The target is a bacterial peptidyl-prolyl cis-trans isomerase.

Target sequence: MPRLFPLAGAALIAMTAAANADFVTLPSGLKYQDEVVGTGPEPKTGQQVTVHYTGWLYEKGQKGKKFDSSRDRGQPFTFQIGAGQVIRGWDEGVATMKAGGKRTLVIPPEMGYGARGAGGVIPPNATLLFDVELFGAK

Starting binder sequence: QLKTYKDVVISKEQFEELKKIISEGIRENLSDEEIIRKVAKKIKEFYPELDEDEVYEVLMKGFKKNMARNPEQAAVSIIKEVFKIQ

Computed backbone of the complex, before any changes:
Amino acid sequence: MPRLFPLAGAALIAMTAAANADFVTLPSGLKYQDEVVGTGPEPKTGQQVTVHYTGWLYEKGQKGKKFDSSRDRGQPFTFQIGAGQVIRGWDEGVATMKAGGKRTLVIPPEMGYGARGAGGVIPPNATLLFDVELFGAK
Amino acid sequence: QLKTYKDVVISKEQFEELKKIISEGIRENLSDEEIIRKVAKKIKEFYPELDEDEVYEVLMKGFKKNMARNPEQAAVSIIKEVFKIQ
Repeated sequence: MPRLFPLAGAALIAMTAAANADFVTLPSGLKYQDEVVGTGPEPKTGQQVTVHYTGWLYEKGQKGKKFDSSRDRGQPFTFQIGAGQVIRGWDEGVATMKAGGKRTLVIPPEMGYGARGAGGVIPPNATLLFDVELFGAK
Repeated sequence: QLKTYKDVVISKEQFEELKKIISEGIRENLSDEEIIRKVAKKIKEFYPELDEDEVYEVLMKGFKKNMARNPEQAAVSIIKEVFKIQ
């Protein structure tokens, strides 16, 4: 009898967790996808977290116009997580990252800037896509 | 580089008036431009020697940085970055 090694099945199980390309949709409507799962701690509410990010309008399932990036400024962005200093999609979407992680967030308008929009660059009722890299929390 | 008015000191009472303009503007669904214009006008009332249009442009330029911030917090933060608060 020819034998197929079960090693492919075991590797698939481990790679399935890492290779899942689908967005996770949370009850809030926030979607996320981990590009890299960090190995450090999760932030705790009230800690100061440091990230690099890039944001785009997200139109019909595709990246639209880039509206901001901390990388373009050459300086990471720091905020107090869970304190409402950032849009709700960030307070929720970064809270479950681990330090060293890279995550894509798809933020519905109600967790972003809603009907109001922002800064003349984010139109009313815009869905946003962010790439976020979490360096740490303290 | 963002121009600042660090020689201009905003008192604690004046700063509370500016924060009220911001919070009310957001509650009334005013645009960022409308809110920052109202802030610039109030600062001009405090300091008549300032150029209102220049203050508006400085605040708006600073406001457009870090487009993940909550709008109310962003507006408050930019006032602190541009002026000295006592």

Every structure and binding effect described here is a computer prediction rather than a measurement.

## Trial 1

The binder's Gln73, in helix 4, only grazes the target's Gly84 and Gln85. Would you estimate that Gln73→Asn strengthens, weakens or preserves binding?

Strengthens, by this estimate, so the swap stays. Asn73 rests against the target's Gln85, and binder Asn70 gains a hydrogen bond to Gly84's backbone. The shorter amide probably fits this loop more closely.

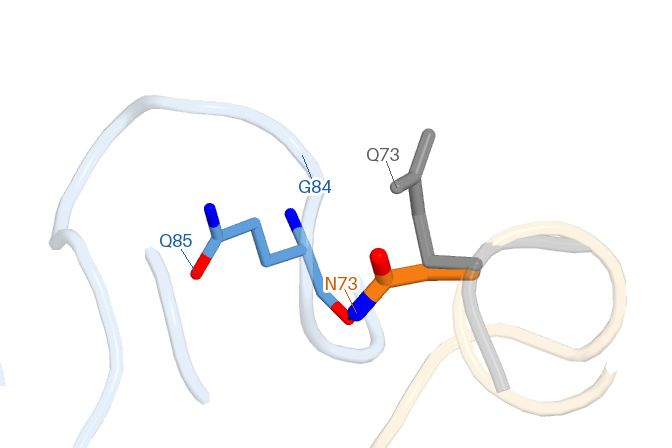
Gln73→Asn near the target's Gly84 and Gln85, with the old side chain gray, the new one orange and target residues blue. The close-ups each come from a single predicted structure, whose polar contacts are dashed; a bond that most other predictions lack is treated as absent in the text.

## Trial 2

The binder's loop residue Asn66 hydrogen-bonds to the target's Tyr53, Asp68 and Arg73 and touches Phe77. Does Asn66→Gly favor or disfavor binding?

It strongly disfavors predicted binding and is dropped. No reliable bound arrangement emerges, perhaps because glycine removes the polar side chain and loosens the loop.

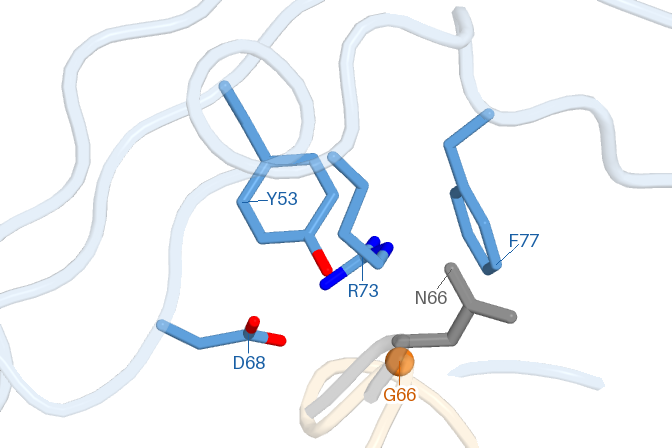
Asn66→Gly with the target's Tyr53, Asp68, Arg73 and Phe77.

## Trial 3

Along the loop from Asn66, binder Arg69 lies against the target's Phe77 and bonds through its backbone to Tyr113. Does Asn66→Leu with Arg69→Lys improve on the best design so far?

No, predicted binding declines sharply, and both swaps are discarded. The model cannot place the binder with confidence. Losing asparagine's amide may again matter, but either swap could be responsible.

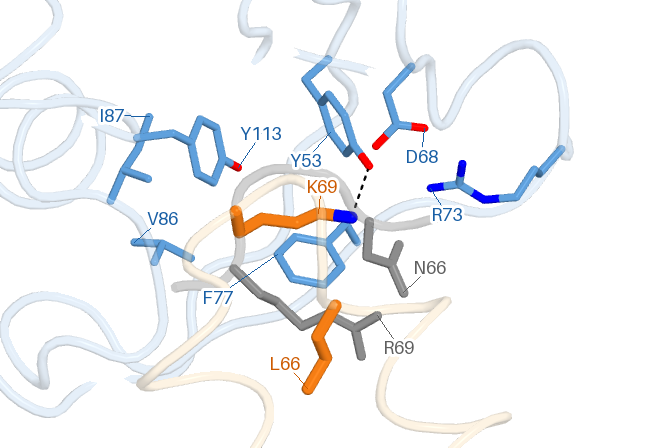
Asn66→Leu and Arg69→Lys with target residues including Arg73, Phe77 and Tyr113.

## Trial 4

The binder's Asp32, in helix 2, forms a salt bridge with the target's Arg116 and a hydrogen bond to Gly119's backbone. True or false: Asp32→Tyr changes binding very little.

True, as modelled, and Asp32 stays. Tyrosine lies against Arg116, while binder Glu33 and Lys64 pick up contacts with the target's Gly119 and Val121. These gains may offset the lost polar bonds.

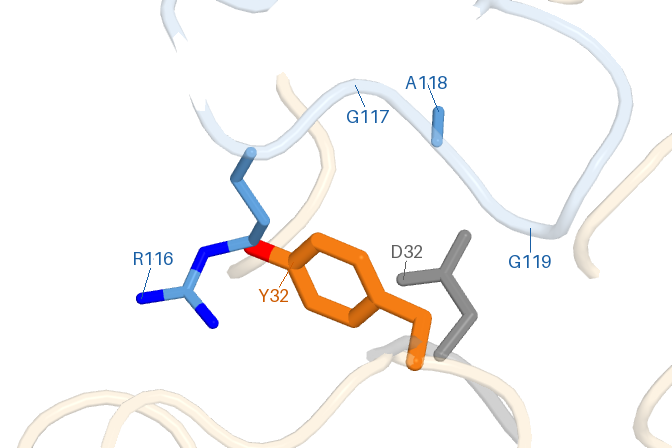
Asp32→Tyr beside the target's Arg116 through Gly119.

## Trial 5

The binder's loop residue Ala68 touches the target's Trp90 and pairs backbones with Ile87, while binder Arg69 contacts Phe77 and Tyr113. Does Ala68→Leu with Arg69→Ile strengthen, weaken or preserve binding?

Weakens it greatly, by this estimate, and neither swap is kept. No dependable complex is found. Leucine may crowd the aromatic rings, or branched isoleucine may distort the loop.

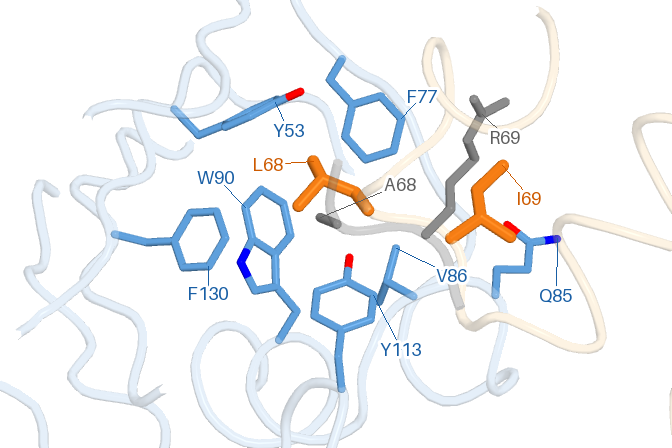
Ala68→Leu and Arg69→Ile with target residues including Tyr53, Phe77, Trp90 and Tyr113.

## Trial 6

The binder's Pro71, in helix 4, sits against the target's Tyr113 and Arg116. Comment on whether Pro71→Gln favors or disfavors binding.

It heavily disfavors computed binding, so proline remains. The binder's placement becomes uncertain, possibly because a long polar side chain fits poorly here.

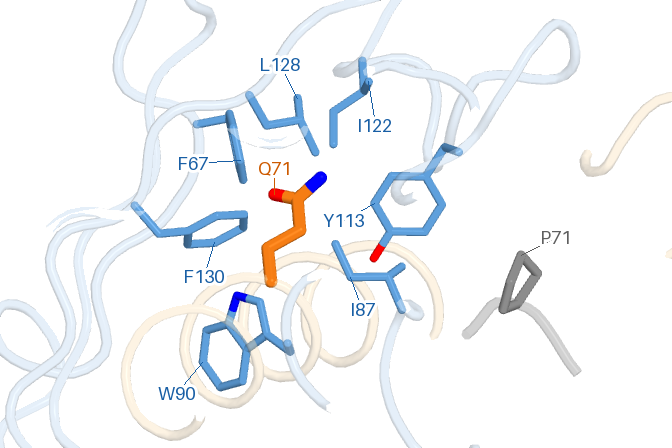
Pro71→Gln laid onto the earlier design's pose, with target residues including Trp90, Tyr113 and Ile122.

## Trial 7

The binder's Lys65, in helix 3, just brushes the target's Asp68 and Arg73. Compared with the best design so far, does Lys65→Gln improve binding?

Yes, predicted binding improves, and the swap is carried forward. Gln65 settles against Arg73, plausibly because a neutral amide escapes the repulsion between two positive charges.

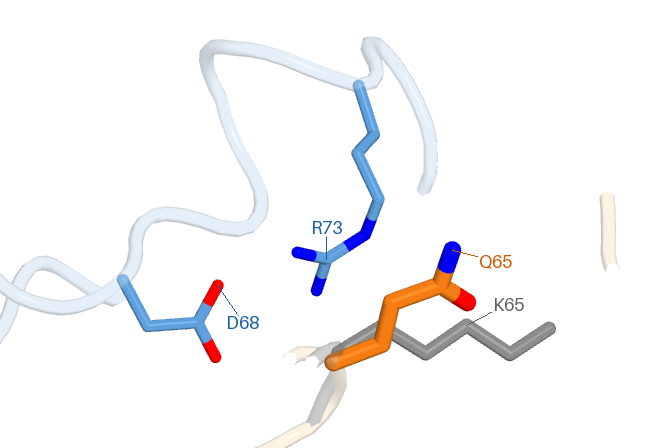
Lys65→Gln beside the target's Asp68 and Arg73.

## Trial 8

The binder's Glu33, in helix 2, hydrogen-bonds to the backbone of the target's Gly120. True or false: Glu33→Thr changes binding very little.

False; modelled binding deteriorates badly, so glutamate stays. Threonine makes no lasting contact with the target and is probably too short to reach this glycine-rich loop.

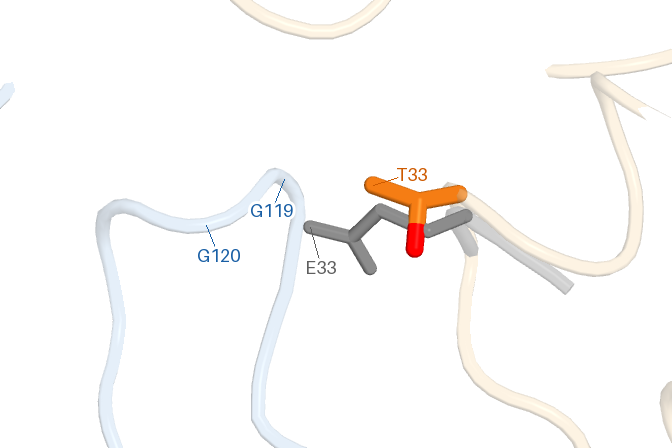
Glu33→Thr near the target's Gly119 and Gly120.

## Trial 9

The binder's loop residue Asn70 hydrogen-bonds to the backbones of the target's Gly84 and Gln85. What is your estimate for Asn70→Gly: stronger, weaker or unchanged binding?

Stronger, by this estimate, and glycine is adopted. Its backbone bonds to the target's Tyr113 instead. Binder Lys64 gains contact with Val121, Glu33 trades its Gly120 bond for contact with Gly119, and Asn66 loses its bonds to Tyr53 and Asp68. Glycine's flexibility may let the loop reseat itself.

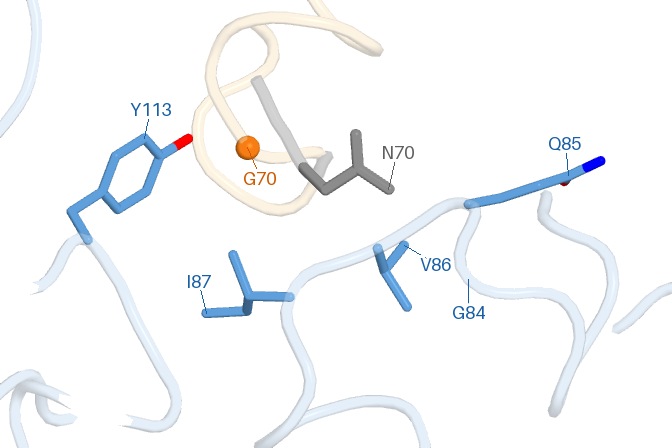
Asn70→Gly with the target's Gly84 through Ile87 and Tyr113.

## Trial 10

The binder's loop residue Leu30 bonds through its backbone to the target's Arg116, while its Lys61, in helix 3, has no persistent target contact. Does Leu30→Gln with Lys61→Glu favor or disfavor binding?

The pair favors predicted binding, and both are kept. Gln30 retains the backbone bond and Glu61 stays clear of the target, so the contacts neither explain the gain nor show which swap matters.

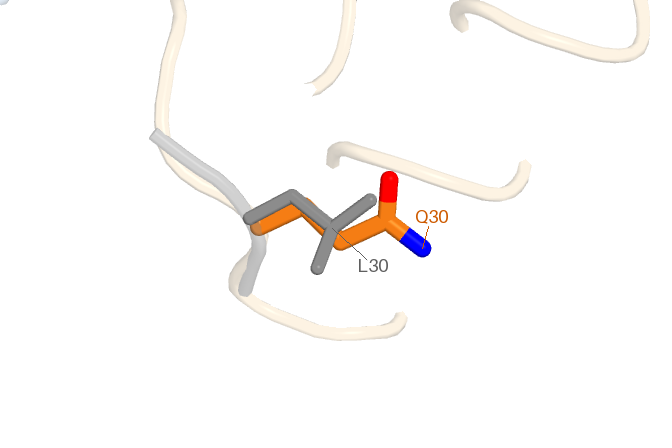
Leu30→Gln, with no target residue close enough to be drawn.

## Trial 11

The binder's loop residue Met67 nestles among the target's Phe67, Asp68, Val121 and Ile122, with backbone bonds to Asp68 and Tyr113. Does Met67→Phe bind better than the best design so far?

No, computed binding declines, and methionine stays. The ring keeps the hydrophobic contacts and adds the target's Ala118, but loses Asp68 entirely. Its rigid bulk may shift the binder's backbone.

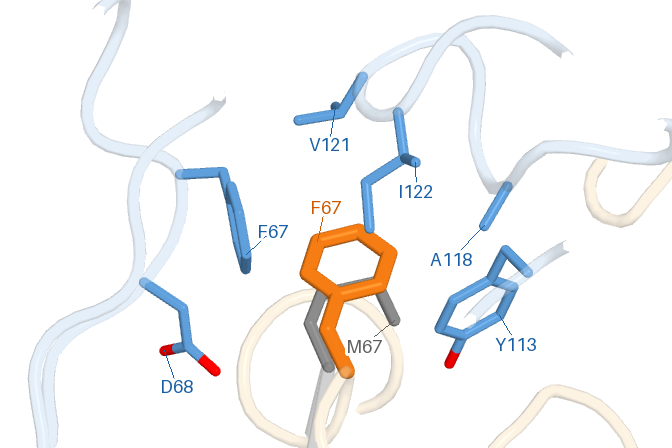
Met67→Phe among target residues including Phe67, Asp68, Val121 and Ile122.

## Trial 12

The binder's Asn73 now hydrogen-bonds to the backbone of the target's Gly84 and touches Gln85. True or false: Asn73→Gln changes binding very little.

False; predicted binding deteriorates, so asparagine is retained. Glutamine still touches Gln85 but loses the Gly84 bond, and binder Met67 slips off Ile122. The extra carbon probably misplaces the amide.

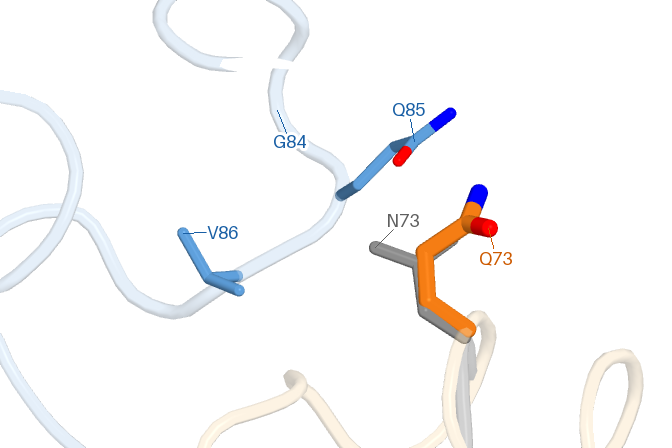
Asn73→Gln beside the target's Gly84, Gln85 and Val86.

## Trial 13

In the binder's helix 4, Pro71 contacts the target's Tyr113 and Arg116, while Ile78 has no regular target partner. Would Pro71→Ala with Ile78→Val strengthen, weaken or preserve binding?

Strengthen, by this estimate, and both carry forward. Ala71 only skims those two residues, Val78 stays off the target, and binder Ala68 gains contact with Tyr53. A smaller residue at 71 may let the loop settle deeper, though neither swap is tested alone.

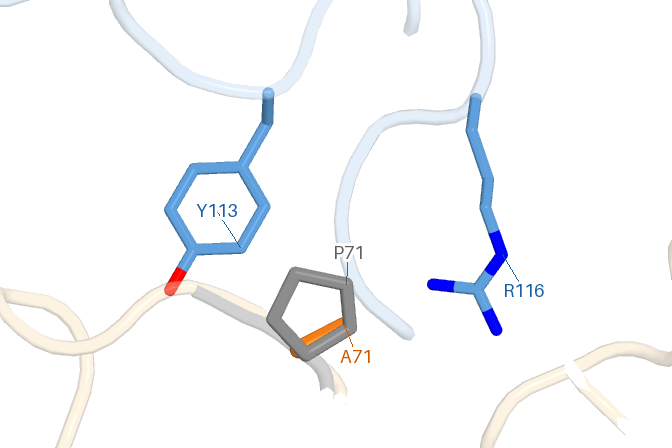
Pro71→Ala near the target's Tyr113 and Arg116.

## Trial 14

Binder Met67 still contacts the target's Phe67, Asp68, Tyr113, Val121 and Ile122. Comment on whether Met67→Glu favors or disfavors binding.

It strongly disfavors modelled binding and is rejected. No trustworthy docking results, probably because a negative charge is costly among hydrophobic groups and beside Asp68.

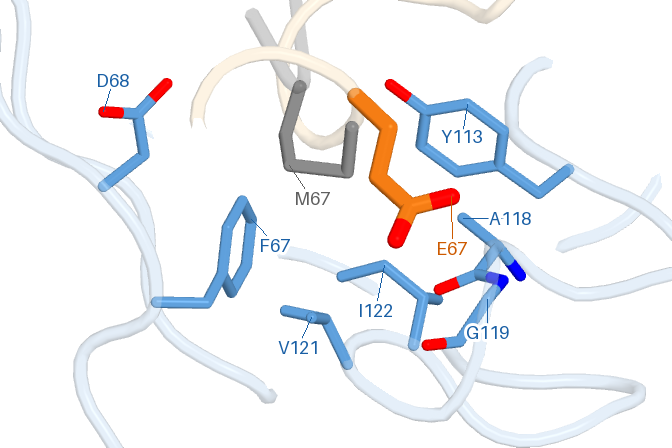
Met67→Glu with target residues including Phe67, Asp68, Val121 and Ile122.

## Trial 15

Binder Met67 reaches from the target's Phe67 and Asp68 across to Val121 and Ile122. Does Met67→Val improve on the best design so far?

No, predicted binding falls steeply, and methionine remains. Valine contacts only the target's Phe67 and Tyr113, and binder Ala68 loses Tyr53 and Phe77. Although hydrophobic, valine seems too short to span the pocket.

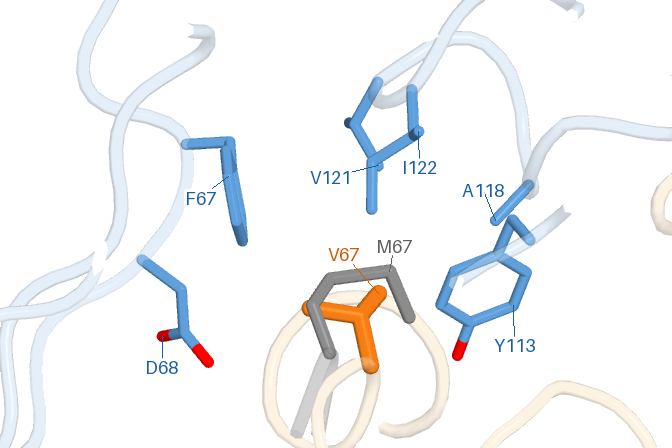
Met67→Val with target residues including Phe67, Tyr113, Val121 and Ile122.

## Trial 16

The binder's Ala68 sits among the target's Tyr53, Phe77 and Trp90 and pairs backbones with Ile87. True or false: Ala68→Met changes binding very little.

False; computed binding deteriorates greatly, and alanine stays. Methionine keeps those contacts, but binder Met67 loses the target's Asp68 and binder Gln65 loses its backbone bond to Arg73. The added bulk probably pushes the neighboring backbone away.

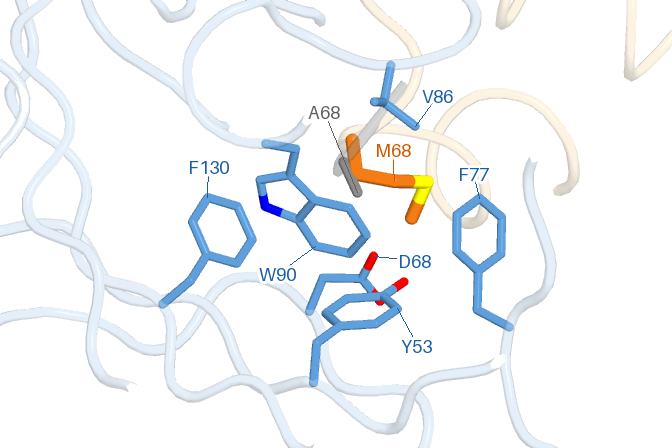
Ala68→Met among target residues including Tyr53, Phe77 and Trp90.

## The final design

The best design overall comes from trial 13 and is predicted to bind far better than the start. It carries Leu30→Gln, Lys61→Glu, Lys65→Gln, Asn70→Gly, Pro71→Ala, Gln73→Asn and Ile78→Val.

Final binder sequence: QLKTYKDVVISKEQFEELKKIISEGIRENQSDEEIIRKVAKKIKEFYPELDEDEVYEVLMEGFKQNMARGAENAAVSVIKEVFKIQ

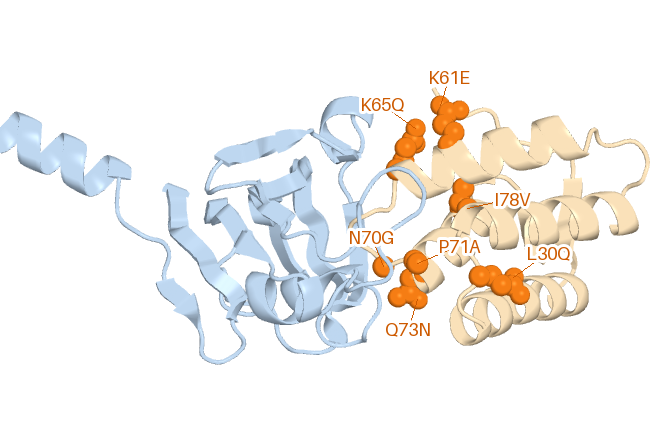
The whole final complex, with the target pale blue, the binder pale orange and side chains that differ from the start as orange spheres.

## What this target wants

The predictions favor an interface centered on the binder's loop at 67–70, held by backbone hydrogen bonds to the target's Asp68, Ile87 and Tyr113. Position 67 suits long, flexible, hydrophobic methionine, position 68 needs to stay small among the aromatic rings, and glycine suits 70. Arg69, against the target's Phe77, is never changed alone, so its requirements remain open.

Around this core, the predictions favor neutral glutamine at 65 beside the target's Arg73, a small residue at 71, and asparagine at 73 for the Gly84 backbone. They also favor keeping Asn66 and Glu33, whereas position 32 accepts aspartate or tyrosine against the target's Arg116.

The swaps to avoid, by these predictions, are glycine at 66, threonine at 33, a charged, short or aromatic residue at 67, and added bulk at 68 or 71.